# Side-chain choices for a nanobody against a bacterial UPF0102 protein

The starting design was a 125-residue nanobody (VHH) that sat across a helix and a neighbouring strand of its target, the bacterial UPF0102 protein SAMN02745221_01812. All structures and binding outcomes described here were predicted by computer, and none was measured.

Target sequence: MKRELGRWGEKIASDYLMQKGYKILARNYYTRYGEIDIICQRDGILVLVEVKTRQNLHYGEPEEAVTTRKISHIRKAAAVYLNQTDVFYKEIRFDVISILLEEKRYEIKHIENAFY

Starting design: EVQLLESGGGLVQPGGSLRLSCAASGFNFSSYQMSWVRQAPGKGPEWVSGIDSGSDEHYYARSVKGRFTISRDNSKNTLYLQMNSLRAEDTAVYYCARFGASNSSNDYDVTDIYRGQGTLVTVSS

Predicted starting complex, target first:
Amino acid sequence: MKRELGRWGEKIASDYLMQKGYKILARNYYTRYGEIDIICQRDGILVLVEVKTRQNLHYGEPEEAVTTRKISHIRKAAAVYLNQTDVFYKEIRFDVISILLEEKRYEIKHIENAFY
Amino acid sequence: EVQLLESGGGLVQPGGSLRLSCAASGFNFSSYQMSWVRQAPGKGPEWVSGIDSGSDEHYYARSVKGRFTISRDNSKNTLYLQMNSLRAEDTAVYYCARFGASNSSNDYDVTDIYRGQGTLVTVSS
Repeated sequence: MKRELGRWGEKIASDYLMQKGYKILARNYYTRYGEIDIICQRDGILVLVEVKTRQNLHYGEPEEAVTTRKISHIRKAAAVYLNQTDVFYKEIRFDVISILLEEKRYEIKHIENAFY
Repeated sequence: EVQLLESGGGLVQPGGSLRLSCAASGFNFSSYQMSWVRQAPGKGPEWVSGIDSGSDEHYYARSVKGRFTISRDNSKNTLYLQMNSLRAEDTAVYYCARFGASNSSNDYDVTDIYRGQGTLVTVSS
């Protein structure tokens, strides 16, 4: 089971987002519909981020799409968060950060507006 | 120039212990997440453990959790791996590796994993 690798990948993604000027509002936000890996904000845009971490399994493989079921669960979890927060935002965005560990490098792909 | 120098490997019997060290130079060590990765003969690299820049969060692969302890001393630019209760399947070359963001653009980043030559750990009777 790769549970801690995924958690470590989420920490890498969080630090990446902070270096890009995002303010981290929550990590591992749990709801009955599922977890939102990272909730952050930059320039009035509230961003909900799904983090995917893979190691050395598929060289050069393209970014995997988030499934329709996962998208539905993330949207419901987002609604829970929005009901509980007082944070001002002018729009909401759903992103994916993909971390691929290879033999001699890692790649961070930040895909803005990955789904809606 | 980023340099990572692993040491502390050797031959040890099953159940034994070793402590690996990794001396870092050429970058601001305290600003980066670090990890240990191992590669057994004929196999691909396997992530073993990770630690954040402030030593607040420690992560372990399932195969080593409870037996290995990652730590760092930012004042000495050094990463450590304490390996206890060693097993034959822990035999590998162990590399320390720098992870985390570096010279990235806004939306896309590709970063090399910086690792040294590694240190060989052999667990055998």

Numbering runs sequentially along each chain and follows no antibody scheme. The binder's Gln33, Ser35, Trp47 and Tyr59 gathered around Trp8 of the target helix, while CDR3 formed backbone hydrogen bonds with target Lys104, Tyr106 and Ile108. Binder Phe99 touched both regions. Each trial made substitutions in the parent sequence, meaning the highest-ranked binder up to that point.

## CDR2 and its neighbours at the helix

Trial 1 put glycine in place of Tyr59, which had rested on target Arg7 and Trp8, and arginine in place of Ile113, which had lain against target Lys104, Arg105 and Tyr106. The variant ranked far lower than the parent sequence. No reliable pose emerged. Lost aromatic packing or a positive charge beside two basic target residues could each have been responsible.

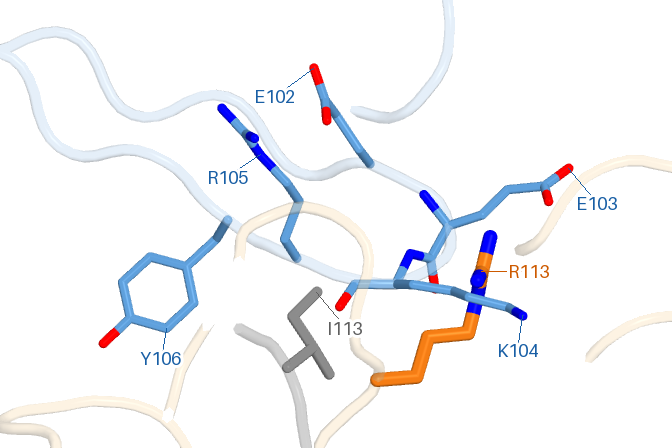
Arginine in place of Ile113, laid onto the earlier pose near target Lys104, Arg105 and Tyr106, with the old side chain gray, the new one orange and target residues blue. Dashes in these pictures mark polar contacts in a single prediction; the discussion ignores those that don't recur across predictions.

Trial 2 tried valine in place of Tyr59, together with valine in place of Met34, which had only grazed target Trp8. This pair was far inferior by the score, and the binder could not be placed with confidence. Short, branched valine may have been unable to cover target Arg7 and Trp8 as a ring did.

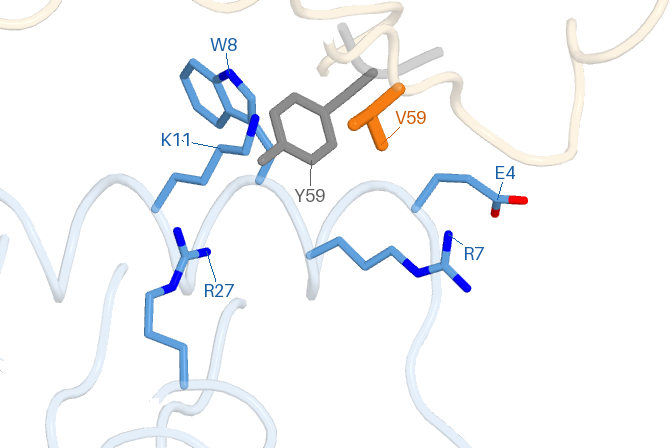
Valine in place of Tyr59, beside target Arg7, Trp8 and Lys11.

In trial 3, arginine in place of Tyr59 came with glycine in place of Ser35, another neighbour of target Trp8. The result ranked lower, again with an uncertain pose. Together these trials suggested that position 59 favored a ring, although it was never changed alone.

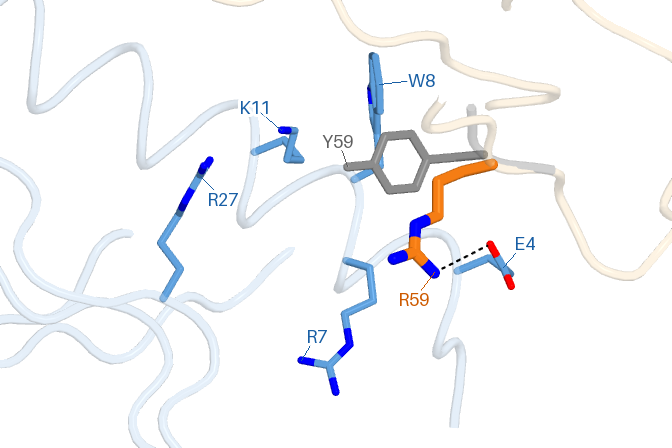
Arginine in place of Tyr59, near target Arg7, Trp8 and Arg27.

## CDR3 along the target strand

Trial 4 introduced glutamine in place of Ala101, which had touched target Gln19, and glycine in place of Thr111, which had met target Tyr106 through both packing and a backbone hydrogen bond. The variant ranked higher and became the parent sequence. Gln101 only brushed the target, Gly111 kept the backbone bond, and binder Ser102 now leaned on target Tyr106. Removing the threonine side chain may have let the loop settle differently, but neither substitution could be credited alone.

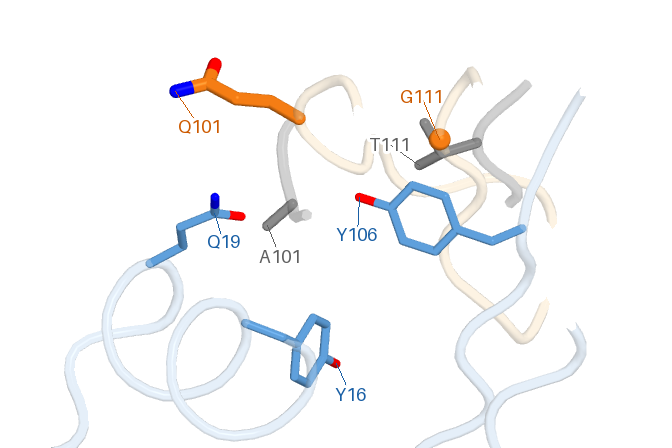
Glycine in place of Thr111 and glutamine in place of Ala101, with target Tyr16, Gln19 and Tyr106.

Trial 5 combined valine in place of Tyr108, isoleucine in place of Asp109 and valine in place of Gly111. Tyr108 had covered target Glu107 and Lys109, while Asp109 had touched target Tyr16, formed a salt bridge with Lys20 and bonded to the Ile108 backbone. By the score, the combination was far inferior. It gave no dependable pose, and three new branched side chains may have disturbed the strand pairing.

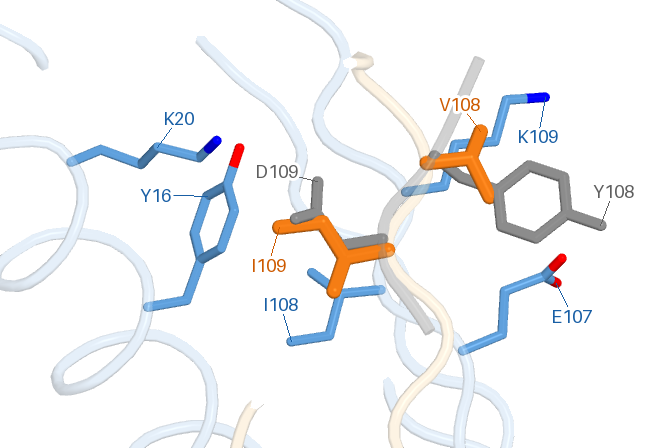
Isoleucine in place of Asp109 and valine in place of Tyr108, with target Tyr16, Lys20, Glu107 and Lys109.

Trial 6 placed threonine in place of Asn28, aspartate in place of Phe99 and valine in place of Gly111. Asn28 had made no lasting contact, whereas Phe99 had nestled among target Trp8, Ile12, Leu101 and Tyr106. The design ranked lower. Asp99 hydrogen-bonded to target Tyr106 but lay near the like charge of target Asp15. Val111 kept its backbone bond and added packing, while binder Gly100 lost its bond to target Tyr106. A carboxylate probably suited this hydrophobic patch poorly.

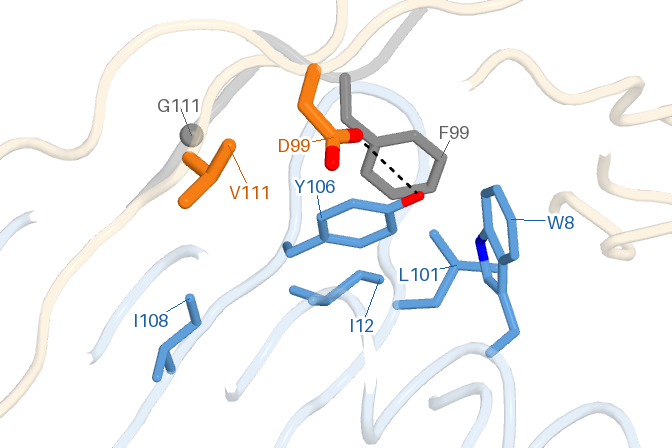
Aspartate in place of Phe99 and valine in place of Gly111, among target Trp8, Ile12, Leu101 and Tyr106.

Trial 7 used methionine in place of Ile51, which had skimmed target Trp8, and leucine in place of Ile113, beside target Lys104 to Tyr106. The ranking hardly moved, so the parent sequence stayed. Met51 made no stable contact. Leu113 kept the backbone bond to target Lys104 and touched Leu101 and Arg105 of the target, apparently doing much the same job as isoleucine.

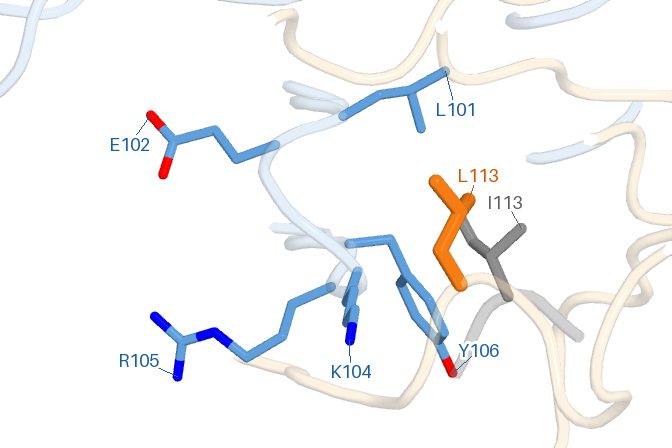
Leucine in place of Ile113, with target Leu101, Lys104 and Arg105.

Trial 8 repeated leucine in place of Ile113, with aspartate in place of Ser102 and valine in place of Tyr108. The serine had touched target Tyr106, and the tyrosine target Glu107 and Lys109. This variant ranked about level and was not kept. Asp102 lost steady contact and Val108 reached only target Glu107, but new contacts from binder Tyr114 to target Glu103 and Lys104 may have compensated.

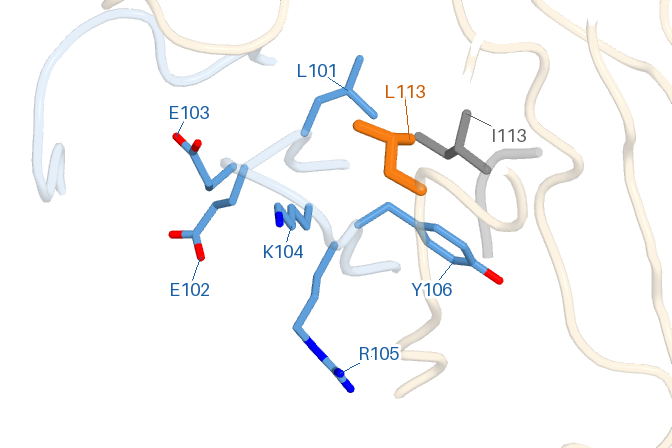
Leucine in place of Ile113, alongside target Glu103, Lys104, Arg105 and Tyr106.

Trial 9 changed two residues that had met target Tyr106, with isoleucine in place of Phe99 and proline in place of Gly111. It ranked far lower, and its pose was unresolved. Proline has no amide hydrogen to donate and might have broken the backbone pairing, although losing the aromatic ring could also have mattered.

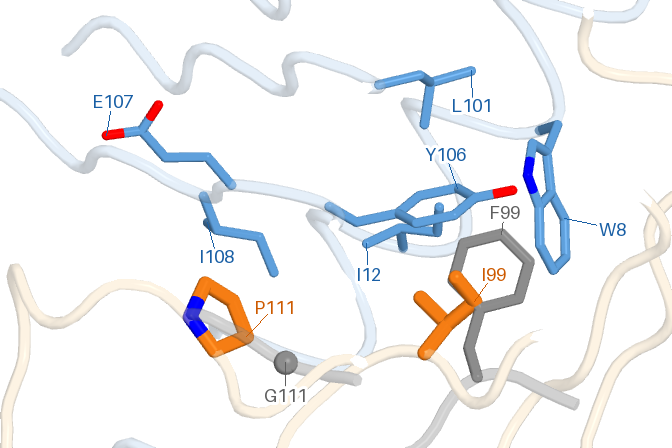
Isoleucine in place of Phe99 and proline in place of Gly111, near target Trp8, Ile12 and Tyr106.

## The helix face from Trp8 to Lys20

Trial 10 brought asparagine in place of Gln33, which had contacted target Trp8 and Asp15, and phenylalanine in place of Asp109, the salt-bridge partner of target Lys20. The pair was superior by the score, and both were carried forward. Asn33 retained the hydrogen bond to target Asp15. Phe109 lay against target Tyr16 and Lys20 with its backbone bond intact, and binder Glu57 gained a salt bridge to target Lys11. These gains plausibly outweighed the lost charge pair.

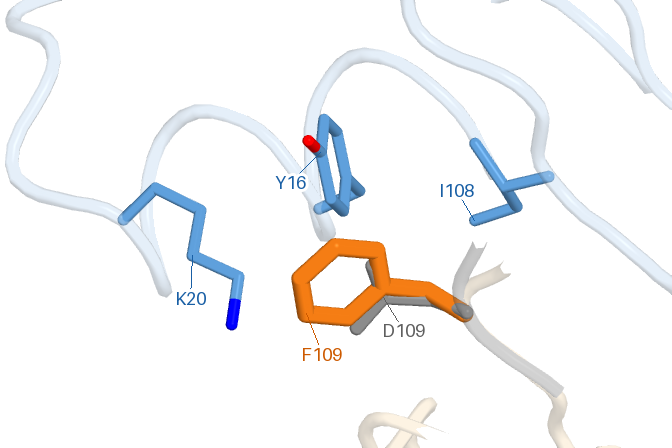
Phenylalanine in place of Asp109, with target Tyr16, Lys20 and Ile108.

Trial 11 tested leucine in place of Ser35 and methionine in place of Ile51, where both old residues had made only glancing contact with target Trp8. The variant ranked far below the parent sequence and had no trustworthy pose. Since Met51 had been tolerated in trial 7, crowding by the larger Leu35 seemed the likelier cause.

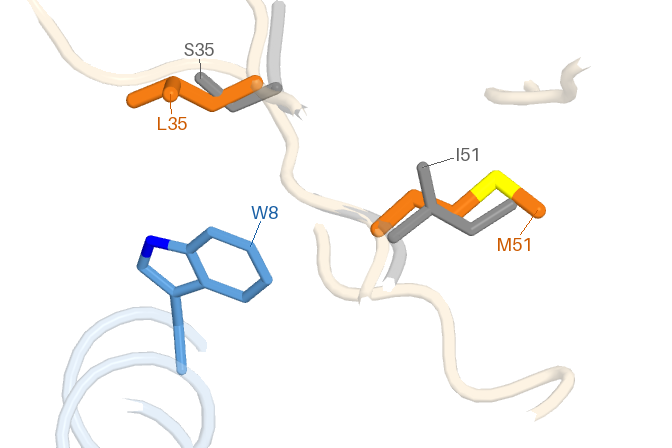
Leucine in place of Ser35 and methionine in place of Ile51, beside target Trp8.

Trial 12 put phenylalanine in place of Tyr59, isoleucine in place of Ser102 and serine in place of Phe109. Tyr59 had covered target Arg7, Trp8 and Lys11 and hydrogen-bonded to Arg27. Ser102 had bonded to target Gln19 and Tyr106, and Phe109 had rested on target Tyr16 and Lys20. This design ranked higher and took over as the parent sequence.

Phe59 kept the ring contacts without the hydrogen bond. Ile102 reached target Asp15, Tyr16, Tyr106 and Ile108, while Ser109 still touched target Tyr16 and paired with the Ile108 backbone. A hydrophobic side chain bridging helix and strand was a plausible source of the gain, though no variant isolated it.

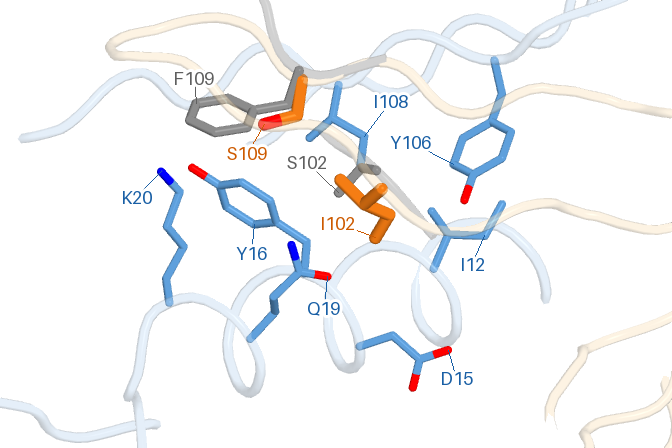
Isoleucine in place of Ser102 and serine in place of Phe109, with target Asp15, Tyr16, Tyr106 and Ile108.

Trial 13 tried isoleucine in place of Ser104 and tyrosine in place of Asp112. The serine had brushed target Lys20, and the aspartate target Lys104 to Tyr106. The score was essentially unchanged, and neither was retained. Ile104 now pressed on target Tyr16, Gln19 and Lys20, and Tyr112 on target Arg105. The contacts did not explain why this extra packing brought no benefit.

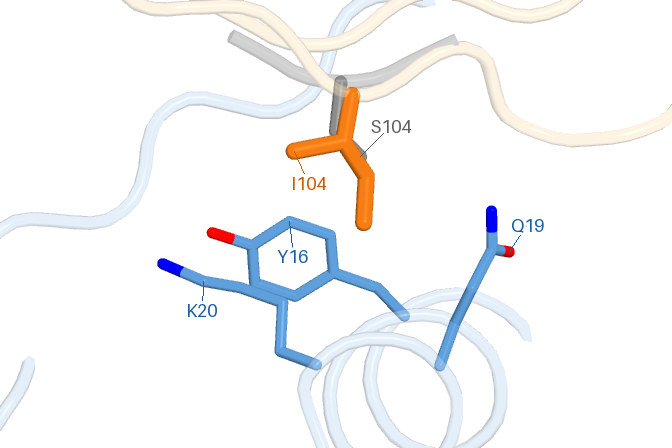
Isoleucine in place of Ser104, near target Tyr16, Gln19 and Lys20.

## Between helix and strand, and around the rim

Trial 14 joined asparagine in place of Ile51, arginine in place of Phe99 and tryptophan in place of Ile113. The old residues had respectively grazed target Trp8, filled the patch around target Ile12 and lain along target Lys104 to Tyr106. The outcome was far inferior by the score, with no convincing pose. Charge in the hydrophobic patch, bulk at 113 or a polar residue unsettling the fold at 51 could all have contributed.

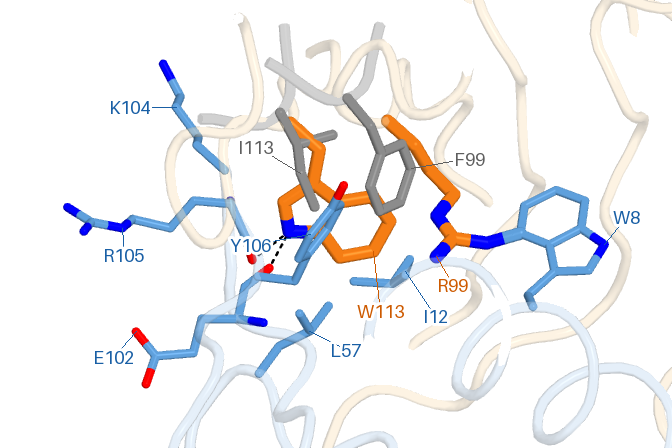
Tryptophan in place of Ile113 and arginine in place of Phe99, with target Trp8, Ile12, Lys104 and Tyr106.

Trial 15 had glutamate in place of Tyr108, which had touched target Lys109, and methionine in place of Gly111, the backbone partner of target Tyr106. It ranked lower. Glu108 found no steady partner. Met111 reached target Asp15 and Tyr106, but binder Gly100 lost its hydrogen bond to that tyrosine and Ile102 its packing there, suggesting that methionine displaced its neighbours.

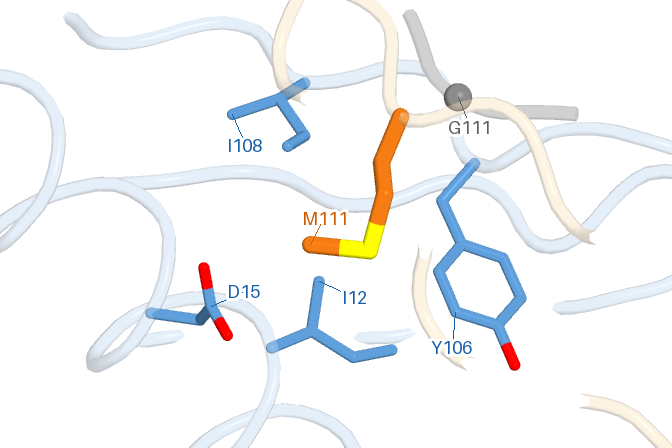
Methionine in place of Gly111, among target Ile12, Asp15, Tyr106 and Ile108.

In trial 16, phenylalanine in place of Asn33, which had bonded to target Asp15, accompanied lysine in place of Ser105, which had no regular contact. The variant ranked on a par with the parent sequence, which was kept. Lys105 stayed free, while Phe33 spread over target Trp8, Lys11, Ile12 and Asp15, perhaps trading a hydrogen bond for packing of similar worth.

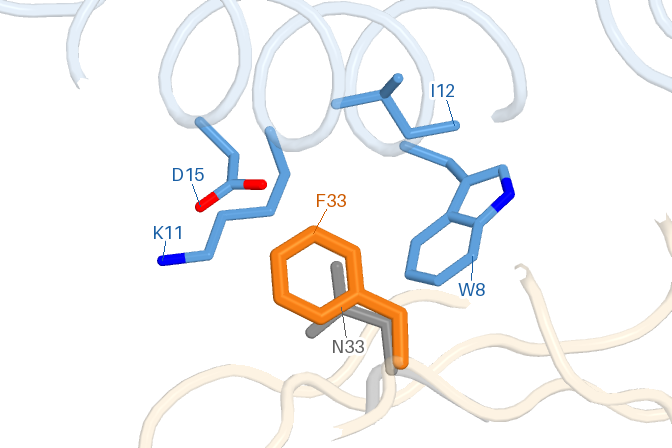
Phenylalanine in place of Asn33, with target Trp8, Lys11, Ile12 and Asp15.

Trial 17 paired tyrosine in place of Asp107, which had no persistent contact, with leucine in place of Ile113, next to target Lys104 to Tyr106. The design was inferior by the score. Leu113 preserved the old contacts, Tyr107 only skimmed the target, and binder Phe59 lost its packing against target Lys11. Leucine's earlier tolerance pointed toward Tyr107, though the contacts offered no clear mechanism.

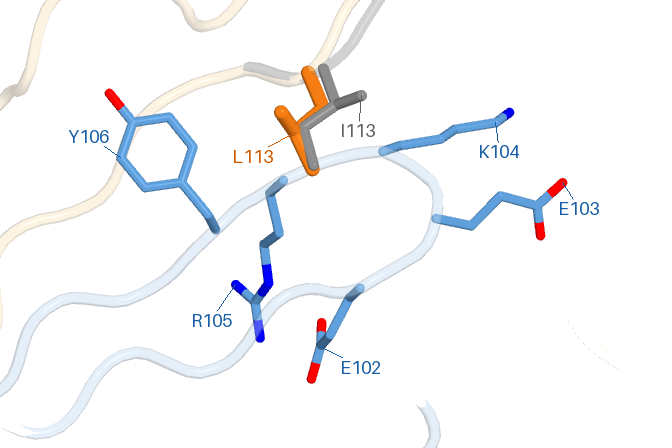
Leucine in place of Ile113, next to target Lys104, Arg105 and Tyr106.

## The whole interface

The best design overall came from trial 12 and ranked far higher than the start. It differed by carrying Asn33, Phe59, Gln101, Ile102, Ser109 and Gly111.

Final design: EVQLLESGGGLVQPGGSLRLSCAASGFNFSSYNMSWVRQAPGKGPEWVSGIDSGSDEHFYARSVKGRFTISRDNSKNTLYLQMNSLRAEDTAVYYCARFGQINSSNDYSVGDIYRGQGTLVTVSS

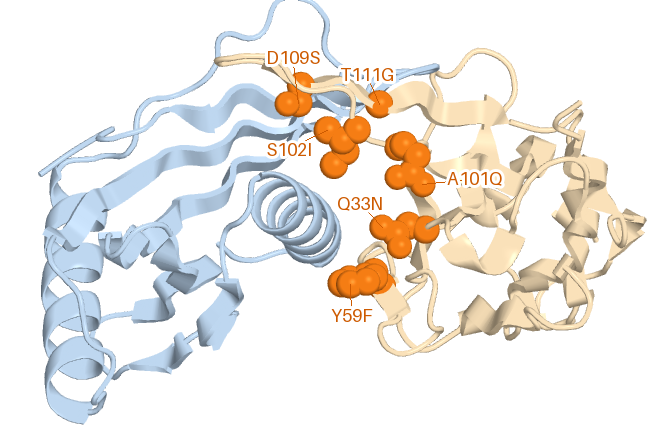
The whole final complex, with the target pale blue, the binder pale orange and side chains that differ from the start as orange spheres.

The predictions favored a binder that held helix and strand together. Aromatic residues at 59 and 99 surrounded target Trp8 along with Trp47, and isoleucine at 102 bridged target Tyr16 and Tyr106. Binder Glu57 and Lys65 supplied salt bridges, although they, like Trp47, were never varied. Position 33 accepted either a hydrogen-bond partner for target Asp15 or an aromatic ring.

Along the strand, predicted binding rested on backbone hydrogen bonds from positions 109, 111 and 113. The favored designs had glycine at 111 and isoleucine or leucine at 113, while 109 accommodated serine or phenylalanine. Because substitutions always came in groups, the cautions remain inferences: the predictions disfavored losing the ring at 59 or 99, charge at 99, bulk at 35, proline or larger side chains at 111, and arginine or tryptophan at 113.